# Editing a minibinder against a 2Fe-2S ferredoxin domain

A cysteine-rich loop, a short helix and the loops around them form the surface this binder covers. They belong to a 2Fe-2S ferredoxin-type domain-containing protein from Alteromonadales, and the binder is a helical miniprotein of 93 residues. Every structure and binding effect here is computed, not measured.

Target sequence: MTKITFIEANGKHKTVEAENGLSLMVAAMENNITGIPAICNGCCSCGTCLVEFSREDLALTSTKYFGEEQVLEKLKNSNSKSRLACQVIVSDKLANSRVQVI

Starting binder: GASLKEAVEIVKGMSEEEKNALVENSAVMQDVAELPEVKEVLKRKDLSFLEKLKRIKEIFERNAHKFSKAAQRNIRYFLDGHIALFAFAEAQQ

Predicted structure:
């Protein structure tokens, strides 16, 4: 279990205990984090699971797959600190990370 | 993040190669893509991607015992979410 703090779009902070090995998107969905659409379950191909890290926390995230960068480039609100939450795997390295839901 | 409308537009713009790559290259699906039956489904030019996803879900559920509990949850969310999104995108046409 790894403690992660989600910052929802409305500014509310929610700290969750996320199971290691889950994608960050699944951890968010199972903890009712607002801002990930329920219809598509935060589908990673479509960019609905867009999140932002600090540069420090970003360096602790799992390696991007090649196609993730191409999806991120299509999104209006992405930047150099953006990840798709479905592609970030929860591990102990992310302990106390802060994740901004976009 | 992206709205449902934006999500639909993104997936409508994908080539078949890009769609197949969602399964083959994603952090949560790449082990599923190693299953021989999944490789055969992805090669099918006569199937829509929605039909491919539905078949891949059936193949995964028959093989779910080969995956950790965490991986099973990741994979189910991925497949159910993409099936819903692609079904919704088809209904908009």
């Amino acid at each position: 279990m790894t403690k992660i703090t989600f910052i929802e779009a409305n500014g509310k902070h929610k700290t969750v205990e996320a199971e290691n090995g889950l994608s960050l998107m699944v951890a968010a969905m199972e903890n009712n984090i607002t801002g990930i659409p329920a219809i598509c379950n935060g589908c990673c191909s479509c960019g609905t699971c867009l999140v932002e890290f600090s540069r420090e926390d970003l360096a602790l995230t799992s390696t991007k797959y090649f196609g993730e960068e191409q999806v991120l480039e299509k999104l209006k609100n992405s930047n150099s600190k953006s990840r798709l939450a479905c592609q970030v795997i929860v591990s102990d390295k992310l302990a106390n990370s802060r994740v901004q839901v976009i | 993040g992206a709205s449902l409308k934006e999500a639909v537009e993104i997936v409508k713009g994908m080539s078949e190669e890009e769609k197949n790559a969602l399964v083959e290259n994603s952090a949560v699906m790449q082990d599923v893509a190693e299953l021989p039956e999944v490789k055969e489904v992805l090669k099918r030019k006569d199937l829509s991607f929605l039909e491919k996803l539905k078949r891949i879900k059936e193949i995964f559920e028959r093989n779910a015992h080969k995956f950790s509990k965490a991986a099973q949850r990741n994979i189910r969310y991925f497949l159910d979410g993409h099936i819903a999104l692609f079904a919704f995108a088809e209904a908009q046409q």

All edits are to the binder. Each mutant is compared with the current lead, initially the starting design, and its edits carry forward only if it takes over.

## Glutamate in place of Lys45, serine in place of Ala70

Q: Lys45 has no stable target contact, while Ala70 rests on target Gly21 and Leu22. Is binding enhanced in this mutant?

A: No, predicted binding is essentially unaltered. Glu45 stays clear and Ser70 keeps both contacts, suggesting that either small side chain fits.

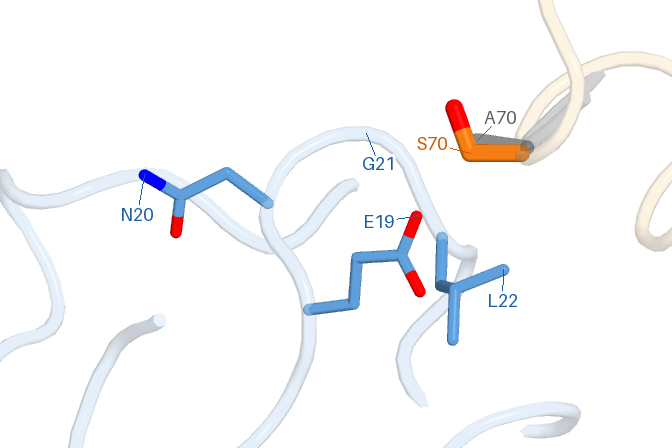
Serine (orange) in place of Ala70 (gray), beside target Gly21 and Leu22 (blue). The close-ups each come from a single predicted structure, whose polar contacts are dashed; a bond that most other predictions lack is treated as absent in the text.

## Tryptophan in place of Asn74, histidine in place of Tyr77, arginine in place of Leu85

Q: Asn74 hydrogen-bonds to the target backbone at Gly21 and Ser23. Tyr77 covers target Val26, Met29 and Asn41, and Leu85 meets target Cys43 and Cys46. What consequence do the edits have?

A: Predicted binding becomes far weaker, and the binder cannot be placed reliably. Lost hydrogen bonds and nonpolar packing may both contribute.

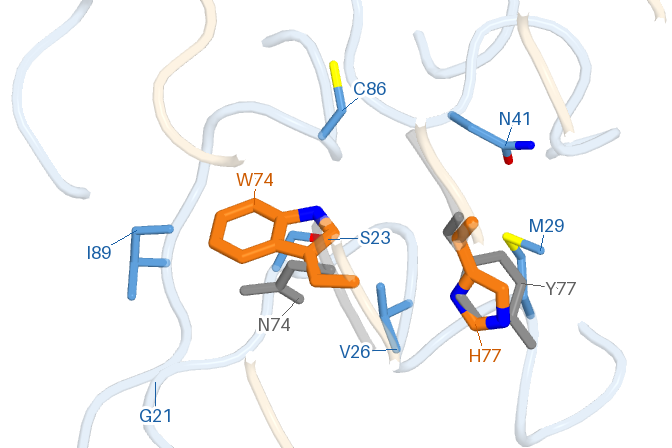
Tryptophan in place of Asn74 and histidine in place of Tyr77, with target Gly21, Ser23, Val26 and Met29.

## Isoleucine in place of Gly1, aspartate in place of Glu6, valine in place of Ala84

Q: Gly1 shares a backbone hydrogen bond with target Ile102, Glu6 grazes target Lys76, and Ala84 has no lasting contact. In what direction, if any, does binding move?

A: Predicted binding stays put. Ile1 and Val84 only brush the target, Asp6 disengages, and binder Ala2 loses its contacts, so the starting design's N-terminus appears adaptable.

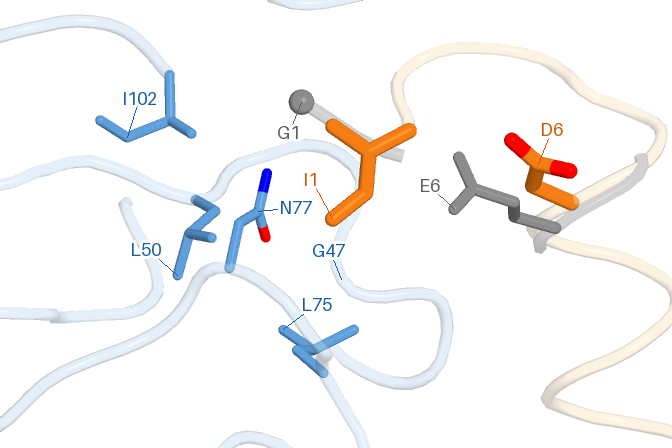
Isoleucine in place of Gly1 and aspartate in place of Glu6, with target Leu75, Asn77 and Ile102.

## Phenylalanine in place of Met14, arginine in place of Ala21, glutamate in place of Gly81

Q: Met14 and Gly81 skim the target's cysteine-rich loop, and Ala21 has no regular partner. What is the net effect?

A: A large predicted gain, making this mutant the current lead. Phe14 settles against target Gln70, Val71 and Lys74, Arg21 against target Phe66 and Gln70, and Glu81 against target Cys44. Binder Ile10 and Glu18 gain contacts too. Broader coverage of the target's Phe66–Lys74 helix probably helps, though no edit is tested alone.

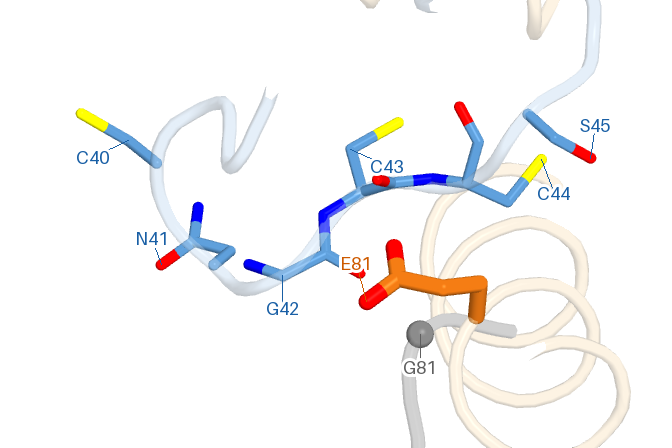
Glutamate in place of Gly81, beside target Cys40 through Ser45.

## Aspartate in place of Glu9, glutamate in place of Asn25, proline in place of Ala70

Q: Glu9 is unengaged, Asn25 meets target Phe66 and hydrogen-bonds to target Gly67, and Ala70 touches target Gly21 and Leu22. Is binding enhanced?

A: No, predicted binding is diminished. Asp9 and Glu25 behave like their predecessors, and Pro70 adds target Glu19. Binder Glu18 loses its hold on target Gln70, however, which may explain the decline.

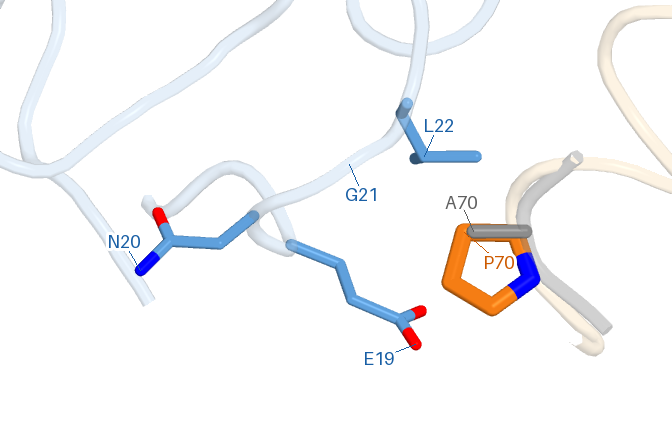
Proline in place of Ala70, beside target Glu19 through Leu22.

## Valine in place of Leu22, aspartate in place of Gln30

Q: Binder Leu22 grazes target Gly67, Gln70 and Val71, while Gln30 hydrogen-bonds to target Tyr65. What follows for binding?

A: It becomes far weaker in the prediction. Asp30 keeps the bond, but Val22 only brushes target Ser45, and binder Ala2 and Ile10 lose contacts. Valine, a poorer helix former, may disturb the binder's fit.

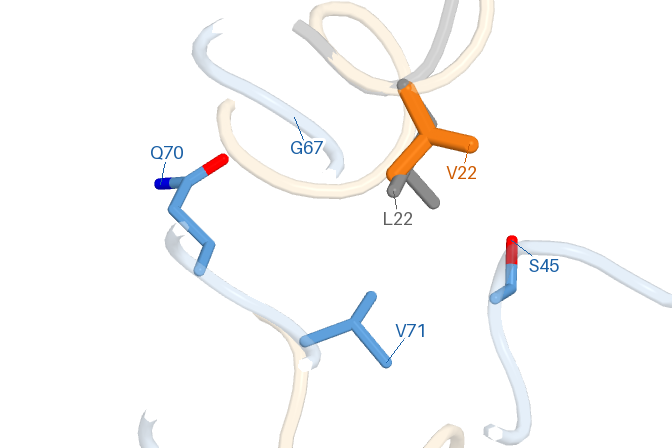
Valine in place of binder Leu22, with target Ser45, Gly67, Gln70 and Val71.

## Serine in place of Ala2, threonine in place of Ala70

Q: Ala2 shares a backbone hydrogen bond with target Gly47, and Ala70 lies on target Gly21 and Leu22. Which way, if any, does binding move?

A: Predicted binding moves downward. Thr70 adds target Glu19, but Ser2 makes only glancing contact. The N-terminal bonds to target Gly47 and Ile102 both disappear, a plausible cost.

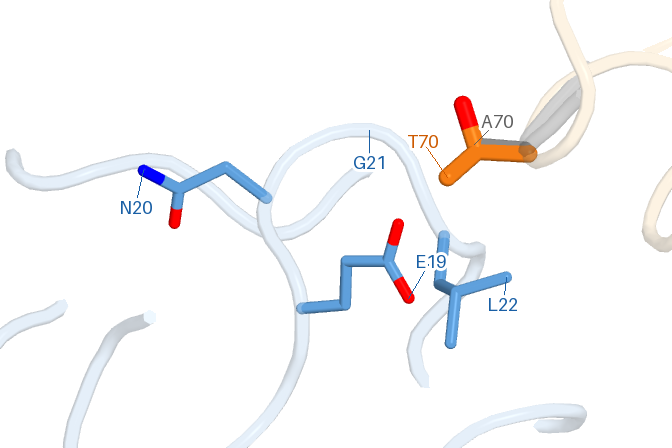
Threonine in place of Ala70, beside target Glu19 through Leu22.

## Leucine in place of Glu18, histidine in place of Ala84

Q: Glu18 hydrogen-bonds through its backbone to target Gln70, while Ala84 is unengaged. What is the net effect?

A: A large predicted loss. Leu18 touches target Gln70 without the bond, and His84 skims target Ile39 and Cys40. Contacts gained elsewhere apparently cannot offset that bond and losses at binder Ala2 and Ile10.

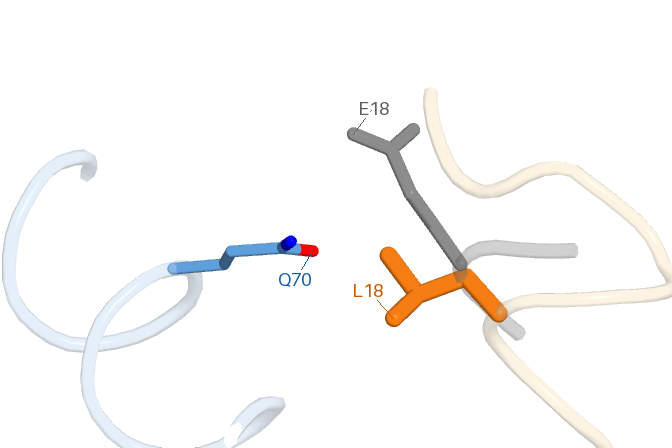
Leucine in place of Glu18, beside target Gln70.

## Tyrosine in place of Ile10, arginine in place of Tyr77

Q: Ile10 leans on target Lys74 and Leu75, and Tyr77 on target Val26 and Met29. Is binding enhanced?

A: No, predicted binding is greatly diminished. Tyr10 trades target Lys74 for Cys46, and Arg77 trades target Val26 for Gly42. A charged side chain probably suits that nonpolar patch less well than a ring.

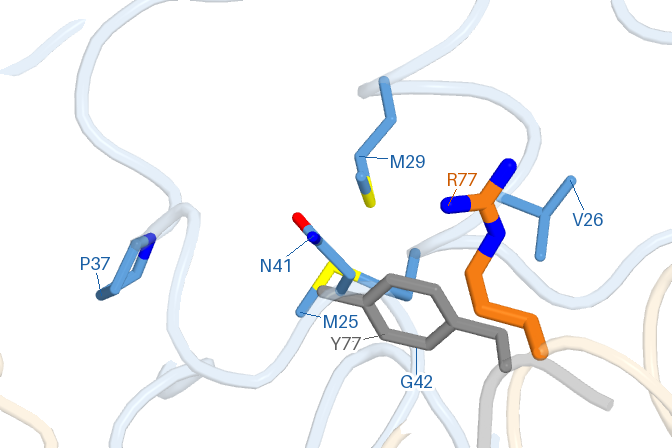
Arginine in place of Tyr77, with target Val26, Met29 and Gly42.

## Leucine in place of Ala2, tyrosine in place of Phe14

Q: Ala2 bonds to target Gly47, and Phe14 covers target Gln70, Val71 and Lys74. What is the consequence for binding?

A: Modelled binding becomes far weaker. Leu2 moves to target Thr48. Tyr14 hydrogen-bonds to the target's Ser45 backbone and keeps only Lys74 of its old partners, so the hydroxyl may draw the ring off the helix.

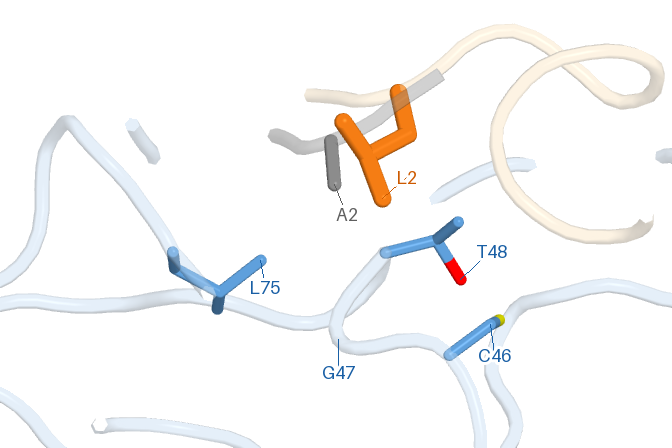
Leucine in place of Ala2, with target Gly47 and Thr48.

## Serine in place of Glu18, tyrosine in place of Asn25, threonine in place of Ser26

Q: The old residues hydrogen-bond to target Gln70, Gly67 and Gln87, respectively. Where, if anywhere, does binding move?

A: Sharply downward, the prediction says. Thr26 sits against target Cys44 and Gln87, while Ser18 and Tyr25 make only light contact. Losing those hydrogen bonds is a likely cause.

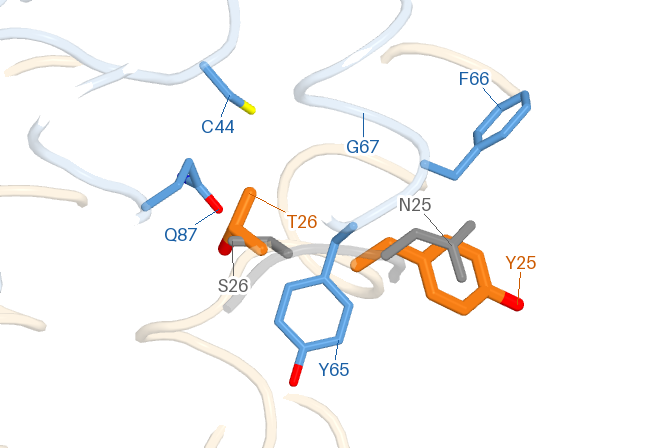
Tyrosine in place of Asn25 and threonine in place of Ser26, with target Phe66, Gly67 and Gln87.

## Tyrosine in place of both Gly1 and Leu22

Q: Gly1 bonds to target Ile102, and binder Leu22 skims target Gly67, Gln70 and Val71. What is the net effect?

A: A large computed loss. Tyr1 finds no stable partner, Tyr22 presses on target Gly67, and binder Ala2 and Phe14 lose contacts. The rings may be too bulky for this fit.

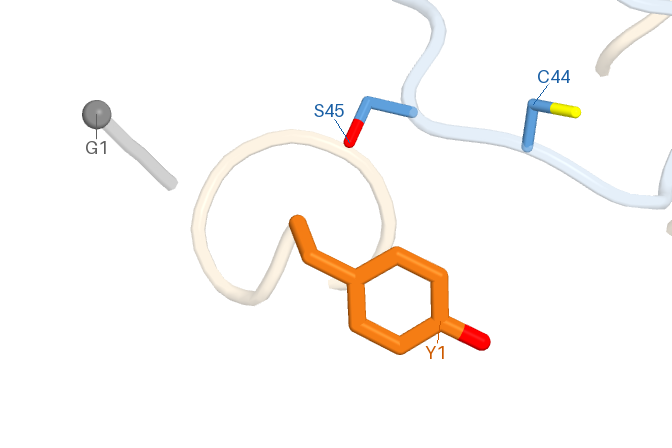
Tyrosine in place of Gly1, with target Cys44 and Ser45.

## Phenylalanine in place of Ala2, proline in place of Arg21

Q: Ala2 bonds to target Gly47, and Arg21 lies along target Phe66 and Gln70. Is binding enhanced?

A: No, predicted binding is essentially unaltered. Phe2 spreads over target Gly47, Thr48 and Leu75, Pro21 retains target Phe66, and binder Glu18 gains a salt bridge with target Lys74. These contacts may balance the lost N-terminal hydrogen bonds.

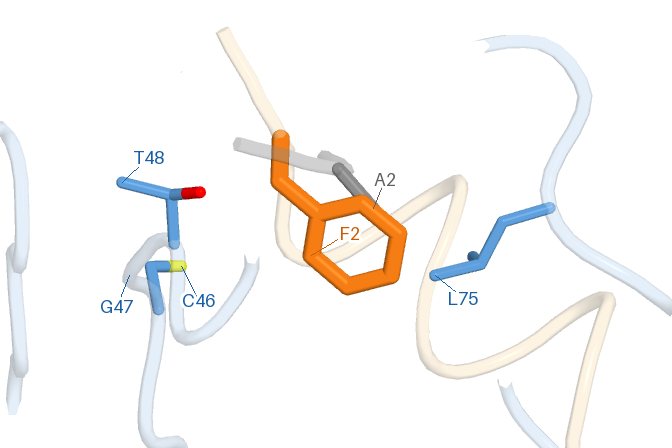
Phenylalanine in place of Ala2, with target Gly47, Thr48 and Leu75.

## Tryptophan in place of Tyr77, tyrosine in place of Glu81

Q: Tyr77 covers target Val26 and Met29, and Glu81 meets target Cys44. What consequence do the edits have?

A: Predicted binding becomes far weaker. Trp77 keeps both partners, but Tyr81 moves to target Ile39. The whole binder shifts and its Ala2 and Ile10 lose contacts, perhaps to accommodate the larger side chains.

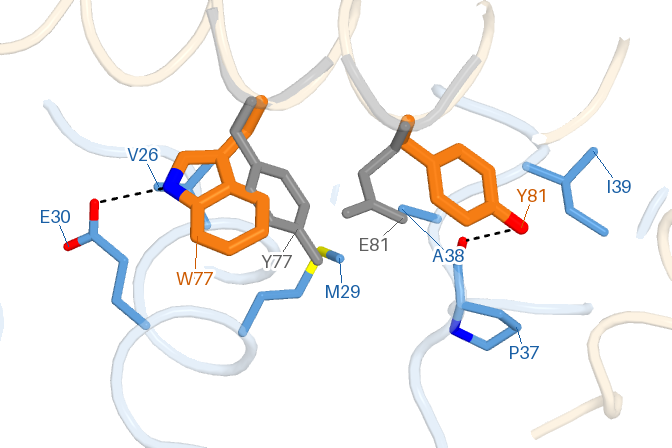
Tryptophan in place of Tyr77 and tyrosine in place of Glu81, with target Val26, Met29 and Ile39.

## Valine in place of Phe14, aspartate in place of Asn25, tyrosine in place of His82

Q: Phe14 covers target Gln70, Val71 and Lys74, Asn25 meets target Phe66 and Gly67, and His82 touches target Cys44. Which way, if any, does binding move?

A: Computed binding moves downward. Asp25 adds target Tyr65, but Val14 reaches only target Lys74, and Tyr82 merely grazes target Val71. Reduced packing probably contributes.

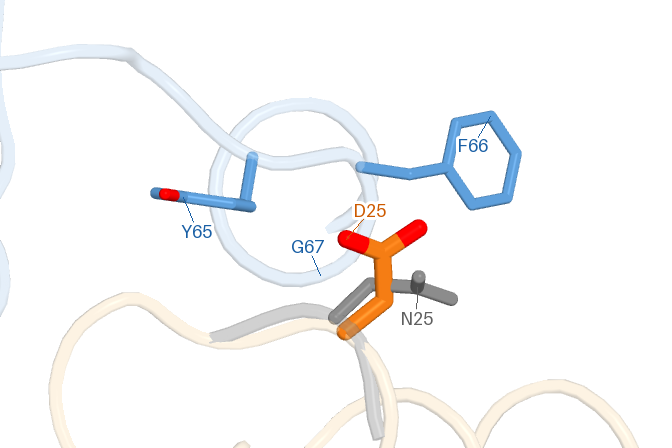
Aspartate in place of Asn25, beside target Tyr65 through Gly67.

## Leucine in place of Val11, threonine in place of Ala84, methionine in place of Leu85

Q: Val11 and Leu85 both rest on target Cys46, while Ala84 is unengaged. What is the net effect?

A: A large predicted loss. Leu11 moves to target Ser45 and Met85 to target Cys43, while Thr84 stays clear. Shape may matter around this loop, since both contacting side chains remain nonpolar.

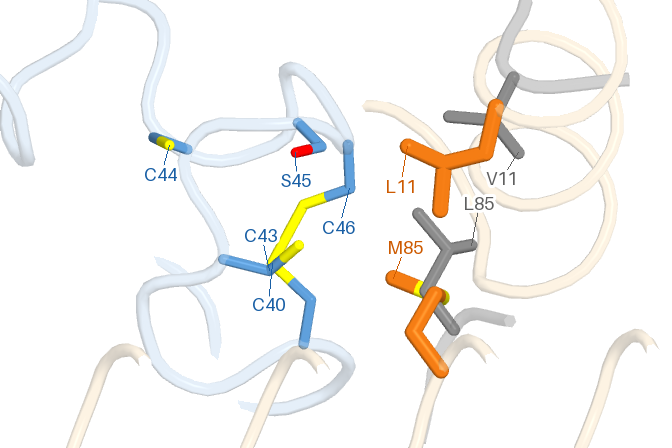
Leucine in place of Val11 and methionine in place of Leu85, with target Cys43, Ser45 and Cys46.

## Phenylalanine in place of Glu6, tryptophan in place of Arg21

Q: Glu6 hydrogen-bonds to the target's Lys76 backbone, and Arg21 meets target Phe66 and Gln70. Is binding enhanced?

A: No, modelled binding is greatly diminished. Trp21 lies on target Phe66 and Gly67, while Phe6 just brushes target Cys46. Losing glutamate's hydrogen bond along with the N-terminal ones probably hurts.

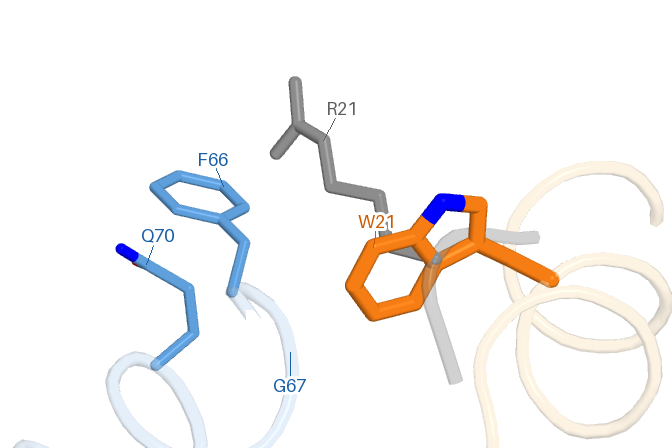
Tryptophan in place of Arg21, with target Phe66, Gly67 and Gln70.

## Serine in place of Lys69, tryptophan in place of Phe78

Q: Lys69 has no lasting contact, and Phe78 grazes target Gln87. What follows for binding?

A: Predicted binding becomes stronger, and this mutant becomes the current lead. Ser69 stays clear and Trp78 still only grazes target Gln87, so the contacts do not explain the gain.

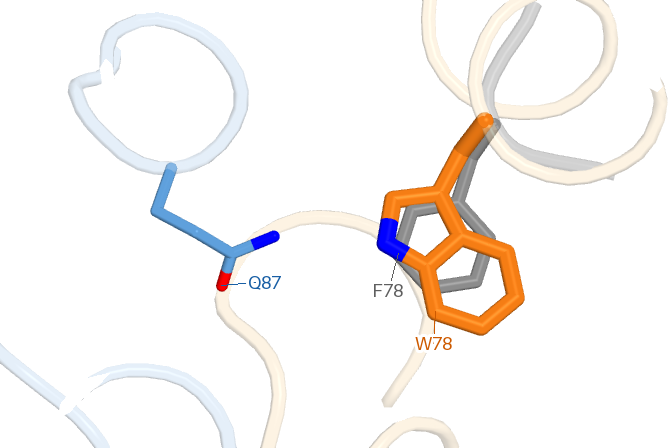
Tryptophan in place of Phe78, beside target Gln87.

## The final design

The best design overall carries Phe14, Arg21, Ser69, Trp78 and Glu81. It is predicted to bind far better than the start, with a confidently modelled interface.

Final binder: GASLKEAVEIVKGFSEEEKNRLVENSAVMQDVAELPEVKEVLKRKDLSFLEKLKRIKEIFERNAHKFSSAAQRNIRYWLDEHIALFAFAEAQQ

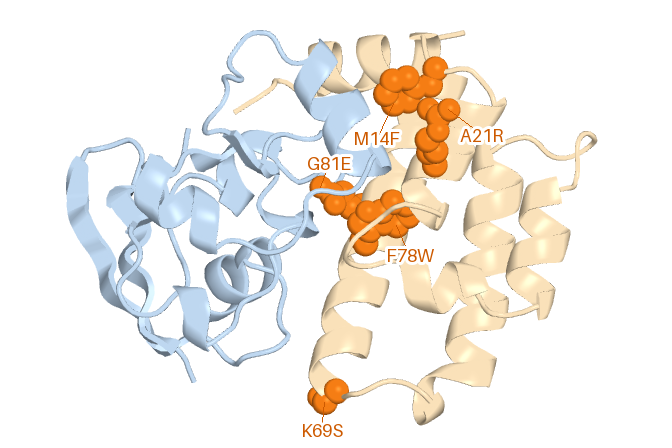
The final complex, with the target pale blue, the binder pale orange and the changed side chains as orange spheres.

## What this target wants

The predictions favor covering the target's Phe66–Lys74 helix and adjoining Leu75 with nonpolar side chains, namely binder Ile10 and Phe14. Hydrogen bonds surround that packing, from the side chains of binder Glu6, Ser26 and Gln30 and the backbones of binder Glu18, Asn25 and Ala27.

On the binder's last helix, they favor a small residue at position 70, Arg73 pairing with target Glu19 and Glu30, Asn74 bonding to the target backbone, and Tyr77 covering target Val26 and Met29. Beside the cysteine-rich loop, they favor keeping the binder's aliphatic Val11 and Leu85.

Because the edits come in groups, the warnings are tentative. The predictions discourage tyrosine or valine at binder position 14, a charge at 77, and bulky rings at 6, 22, 25, 74 or 81.